Student: The target is BPS1, a protein from Arabidopsis thaliana: ASSISKLVPKEKSDILTVSWMKQAMESLCETHNGIKTLITDLELPVSDWEDKWVDVYLDISVKLLDLCNAFSSELTRLNQGHLLLQFALHNLEANSPQNLSKAQSSLDSWKQHIVSKNPRIENCRAILSSLVQTLNLPKVKNSAKGKVLMRALYGVKVKTLYISGVFAAAFSGSSQNLMYLTVSNELPWAQSFMEVQNTMNAEIKNIFLSDGLTVLKELEAVASGVKKLYPAIQQGSIDPISLQPLKDSVTELSNGIDLVSKEVDCFFKILLSGRDTLLENLRSMGASTLQATSPKKAAGKNYRGF

The starting binder is a nanobody: EVQLVESGGGLVQPGGSLRLSCAASGFTFSSYYMHWVRQAPGKGLEWVATIKQDGSEKDYVASVKGRFTISRDNAKKSLYLQMNSLRAEDTAVYYCARGPWQAEKLDTRGQGTLVTVSS

Where do they meet?

Tutor: Every structure and binding outcome here is computed, not measured. Numbering runs sequentially along each chain, not by an antibody scheme.

The nanobody lies against a helical surface. Its framework residues Val37, Leu45 and Trp47 cover the target's Gln80, Leu83, Phe87 and His90, and its backbone hydrogen-bonds to target Gln86 and Asp258. From the binder's CDRs, Tyr33 meets Lys102, His35 meets Phe87, Asp59 hydrogen-bonds to His90, Trp101 rests on Leu84 and Phe87, and Ala103 reaches Gln112 and His113. This design is our template until a trial improves on it.

Student: Does H35F/T50Y/E57Y/T108S weaken the interaction with the target?

Tutor: Yes, it is predicted to weaken it. Binder His35 and, marginally, Thr50 touch target Phe87, Glu57 grazes target Lys102, and Thr108 has no stable partner. The variant cannot be placed reliably. Three new aromatic rings may crowd this face, but that is an inference.

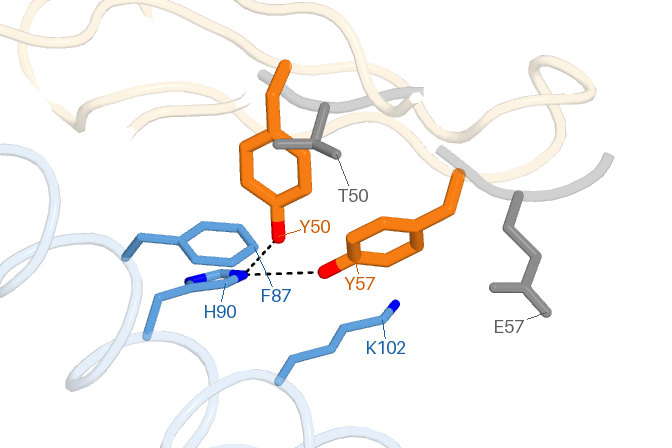
T50Y and E57Y near target Phe87, His90 and Lys102, with old side chains gray, new ones orange and target residues blue. Here and below, any dashes link polar atoms that lie close in one sampled model; a bond that most other predictions lack is treated as absent in the text.

Student: Does W101E/Q102F/L106T/T108S make it a weaker binder?

Tutor: Yes, weaker in the prediction, with no dependable pose. Of these four CDR3 residues, only Trp101 makes firm contact in the template. A charged glutamate may be a poor partner for target Leu84 and Phe87, though the other replacements could share the blame.

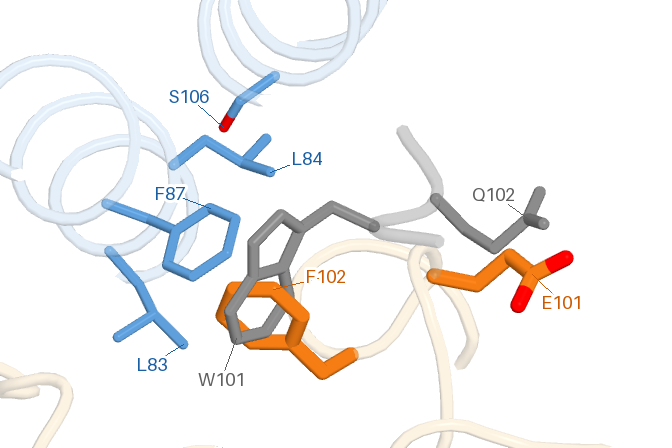
W101E and Q102F with target Leu83, Leu84, Phe87 and Ser106.

Student: Give a verdict on Y33E/W101M/Q102M: tighter, looser, or the same?

Tutor: About the same, as modelled, so the template stays. Binder Met101 covers target Leu83, Leu84 and Phe87, and Met102 adds contact with Leu84, Ser109 and His113. However, binder position 33 nearly loses target Lys102, and Leu45 loses its backbone hydrogen bond to target Gln86. Gains and losses may cancel.

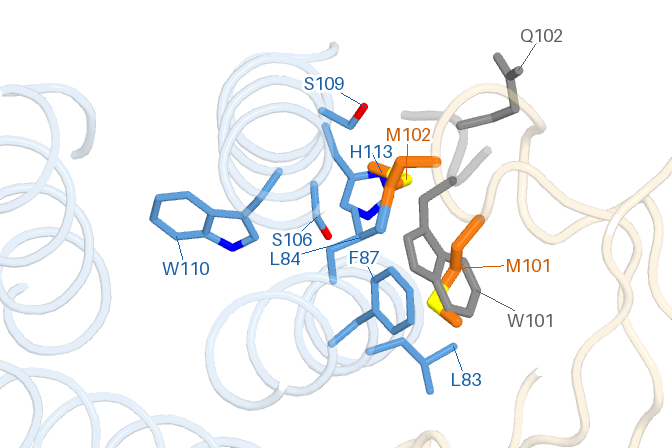
W101M and Q102M with target Leu83, Leu84, Phe87, Ser109 and His113.

Student: Does W101D/E104G/L106F/T108Y weaken the interaction?

Tutor: No, the predicted interaction tightens, and this becomes the template. The pose shifts. Where binder Leu106 only brushes target Gln80, Phe106 lies against Leu83. Gly104 comes just within reach of target Leu84 and Phe87, while Asp101 and Tyr108 have no lasting contacts. Perhaps glycine's flexibility helps CDR3 seat the new ring on a nonpolar patch, but no replacement is tested alone.

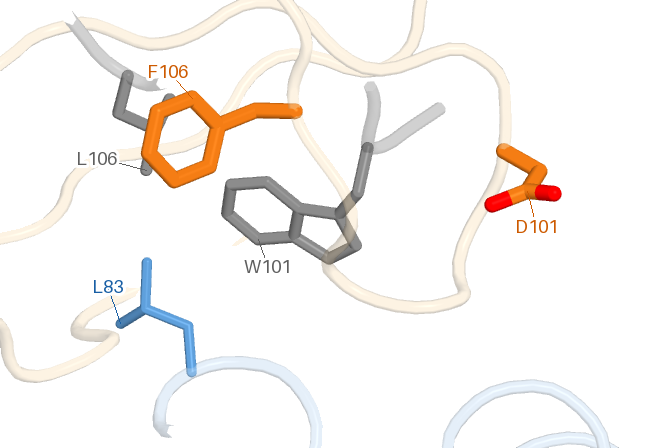
L106F and W101D with target Leu83, the old binder laid onto the new pose.

Student: Does D59A/D101W/G104E/F106L make this template a weaker binder?

Tutor: Yes, it is predicted to be far weaker. Alanine cannot make Asp59's side-chain hydrogen bond to target His90, and three CDR3 positions revert, removing the ring that covers target Leu83. The resulting pose is too uncertain to interpret.

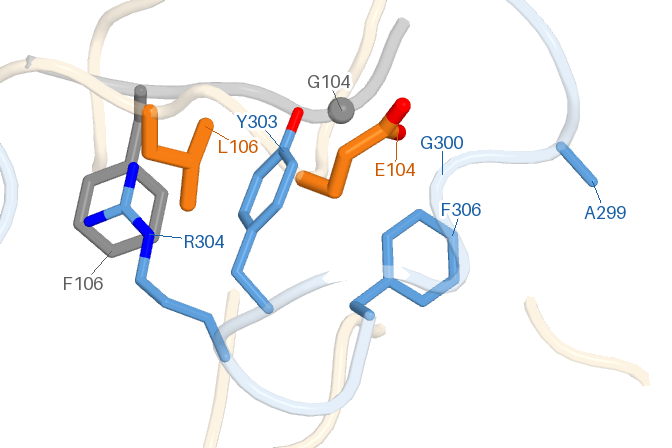
G104E and F106L with target Tyr303, Arg304 and Phe306, the old binder laid onto the new pose.

Student: And D101W/G104E/F106L/Y108H: tighter, looser, or the same?

Tutor: Far looser by prediction, again without a trustworthy pose. Binder Asp59 is kept this time, and Tyr108 has no steady contact to lose, so suspicion falls on the three reversions as a group.

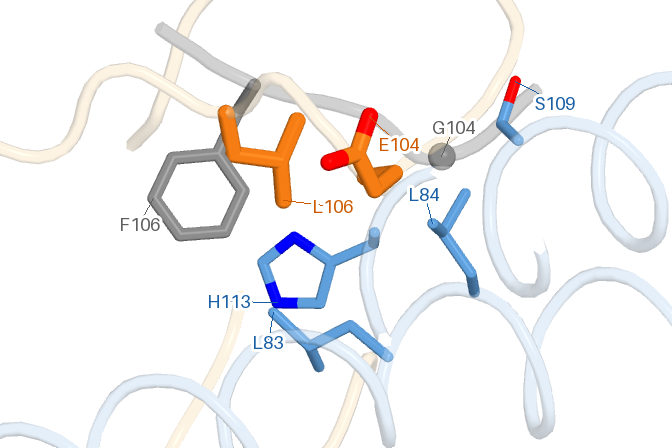
G104E and F106L with target Leu83, Leu84, Ser109 and His113, the old binder laid onto the new pose.

Student: Does D59I/D101W/G104E/F106L weaken the interaction?

Tutor: Yes, the computed interaction weakens greatly, and no clear pose emerges. Isoleucine offers target His90 no polar side chain. Still, the shared feature of these three trials is losing binder Asp101, Gly104 and Phe106, all of which the template keeps.

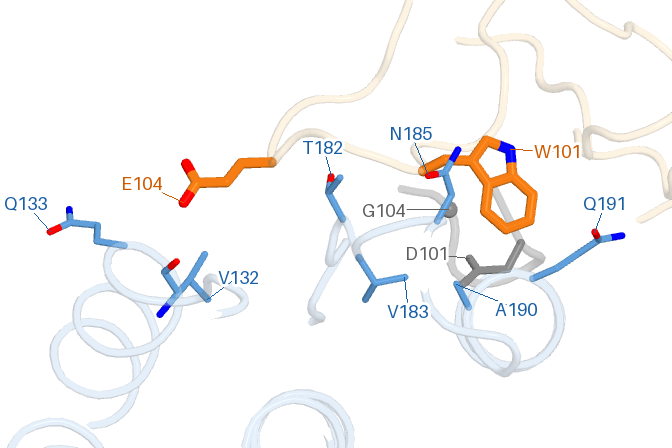
D101W and G104E with target Val132, Gln133, Thr182 and Gln191, the old binder laid onto the new pose.

Student: Does A103S make it a weaker binder?

Tutor: No, a much stronger one is predicted, and Ser103 joins the template. This CDR3 residue keeps alanine's backbone hydrogen bond to target Ser106 and adds contact with Ser105, while binder Gln102 gains a hydrogen bond to target Ser101. The credit belongs to one replacement, and a small polar side chain plausibly suits this serine-rich stretch.

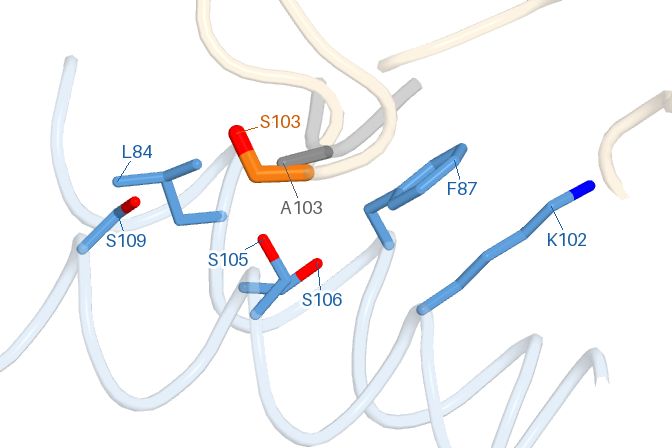
A103S with target Lys102, Ser105, Ser106 and Ser109.

Student: What is the verdict on K105Q: tighter, looser, or the same?

Tutor: Essentially the same predicted binding, so binder Lys105 stays. Both side chains merely skim target Leu84 and Ser109, suggesting that the charge matters little here.

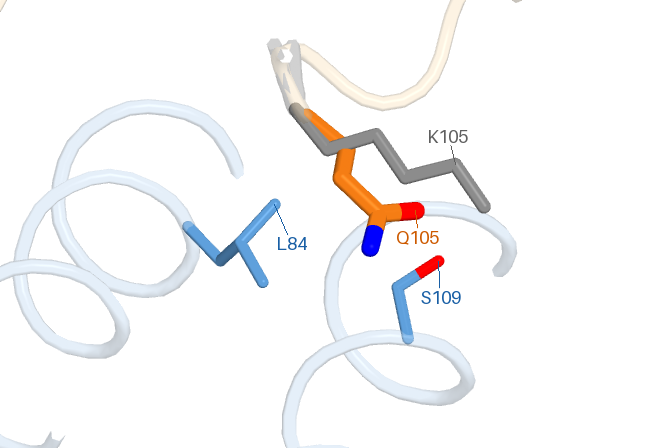
K105Q with target Leu84 and Ser109.

Student: Does E57K/K105L weaken the interaction?

Tutor: Yes, sharply, according to the prediction. In the template, CDR2's Glu57 forms a salt bridge with target Lys102, and a lysine there would turn attraction into repulsion. That seems a likelier cause than changing the lightly engaged binder Lys105, but the two come together and the new pose is unreliable.

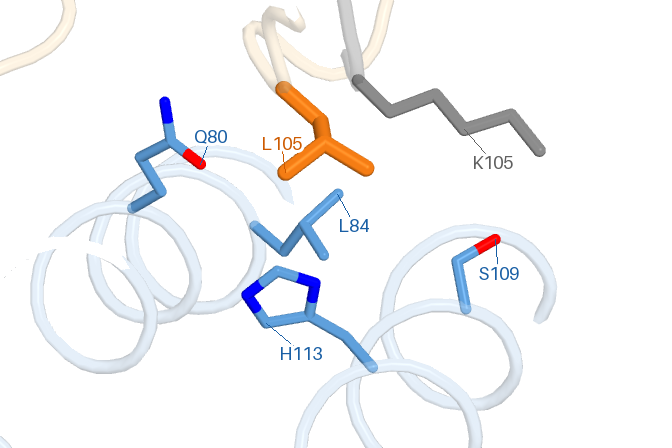
K105L with target Gln80, Leu84, Ser109 and His113.

Student: Does D59H/Q102E make it a weaker binder?

Tutor: Yes, it is expected to be weaker. Binder His59 still hydrogen-bonds to target His90 and also touches Phe87. Binder Glu102 trades glutamine's hydrogen bond to target Ser101 for a salt bridge with Lys102. Elsewhere, binder Thr50 and Tyr60 gain contacts, while Leu45 loses a backbone hydrogen bond to target Asn79. These contacts do not readily explain the decline.

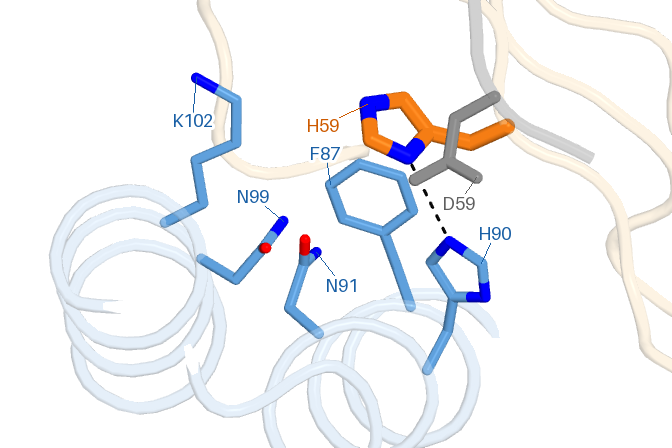
D59H with target Phe87, His90 and Asn91.

Student: Give a verdict on Q102W/K105W: tighter, looser, or the same?

Tutor: Tighter, as modelled, and both enter the template. Binder Trp102 lies against target Phe87 and Lys102. Trp105, replacing a lysine that hardly engages, spans target Gln80, Leu84 and His113 and hydrogen-bonds to that histidine. Binder Phe106 gains a backbone hydrogen bond to target Gln80.

In exchange, binder Glu57 loses its salt bridge, and Ser103 leaves the target's serines for Phe87. The broad rings probably bury enough surface to compensate, although their separate shares are unknown.

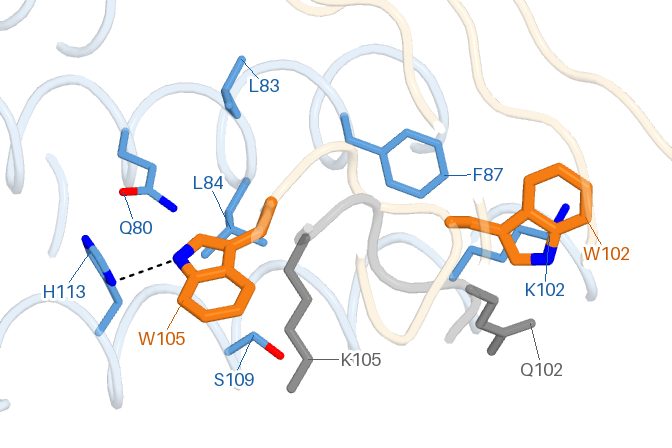
Q102W and K105W with target Gln80, Leu84, Phe87, Lys102 and His113.

Student: Does D59Q/W102V weaken the interaction?

Tutor: Yes, the predicted loss is large. Binder Val102 still touches target Lys102 but no longer Phe87, and framework Val37 and Leu45 lose their packing against target Leu83 and Gln80, respectively. Binder Gln59 hydrogen-bonds to target His90 and Asn91, and Glu57's salt bridge returns. Extra polar contacts apparently fail to make up for lost packing, though either replacement could be responsible.

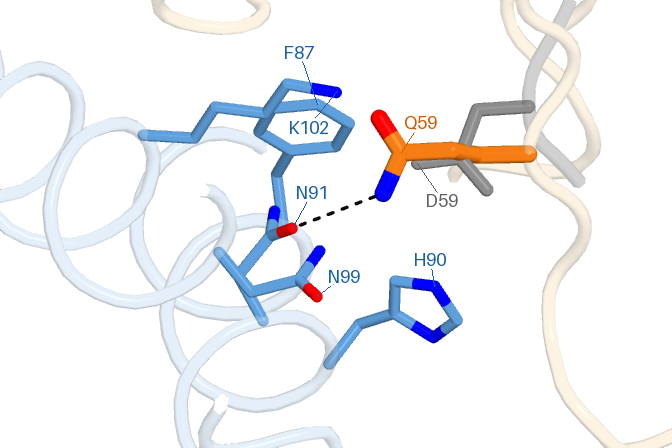
D59Q with target Phe87, His90 and Asn91.

Student: Does Y108K make it a weaker binder?

Tutor: No, predicted binding is about unchanged, and the template keeps Tyr108. Neither side chain holds a steady contact. Binder Gly42 and Tyr60 gain backbone hydrogen bonds while Trp105 loses its hydrogen bond and Leu45 some packing, with little net effect.

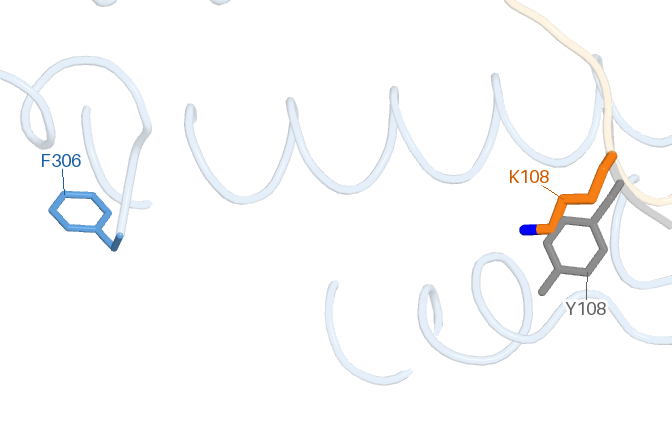
Y108K with target Phe306.

Student: Which design is best overall?

Tutor: The one carrying W101D/Q102W/A103S/E104G/K105W/L106F/T108Y, predicted to bind far better than the start and with a confidently modelled interface: EVQLVESGGGLVQPGGSLRLSCAASGFTFSSYYMHWVRQAPGKGLEWVATIKQDGSEKDYVASVKGRFTISRDNAKKSLYLQMNSLRAEDTAVYYCARGPDWSGWFDYRGQGTLVTVSS

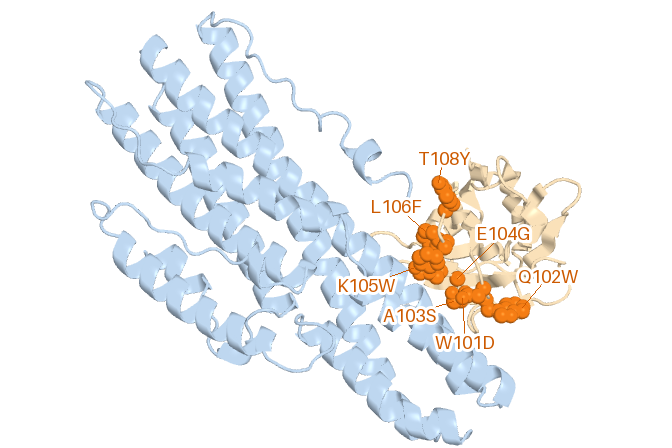
The whole final complex, with the target pale blue, the binder pale orange and side chains that differ from the start as orange spheres.

Student: So what does this target want from a binder?

Tutor: The predictions favor broad nonpolar cover over its Leu83, Leu84 and Phe87, bordered by hydrogen bonds. The binder's framework supplies Val37, Leu45 and Trp47, plus backbone bonds to target Asn79, Gln86 and Asp258. In CDR3 they favor aromatic Trp102, Trp105 and Phe106 around small Ser103 and Gly104, while position 108 accepts tyrosine or lysine.

They also favor keeping binder Asp59 opposite target His90: every variant replacing it fares worse, though each carries other changes. With the same caution, they argue against a positive charge at binder position 57 near target Lys102, against shrinking Trp102 to valine, and against restoring Trp101, Glu104 and Leu106 together.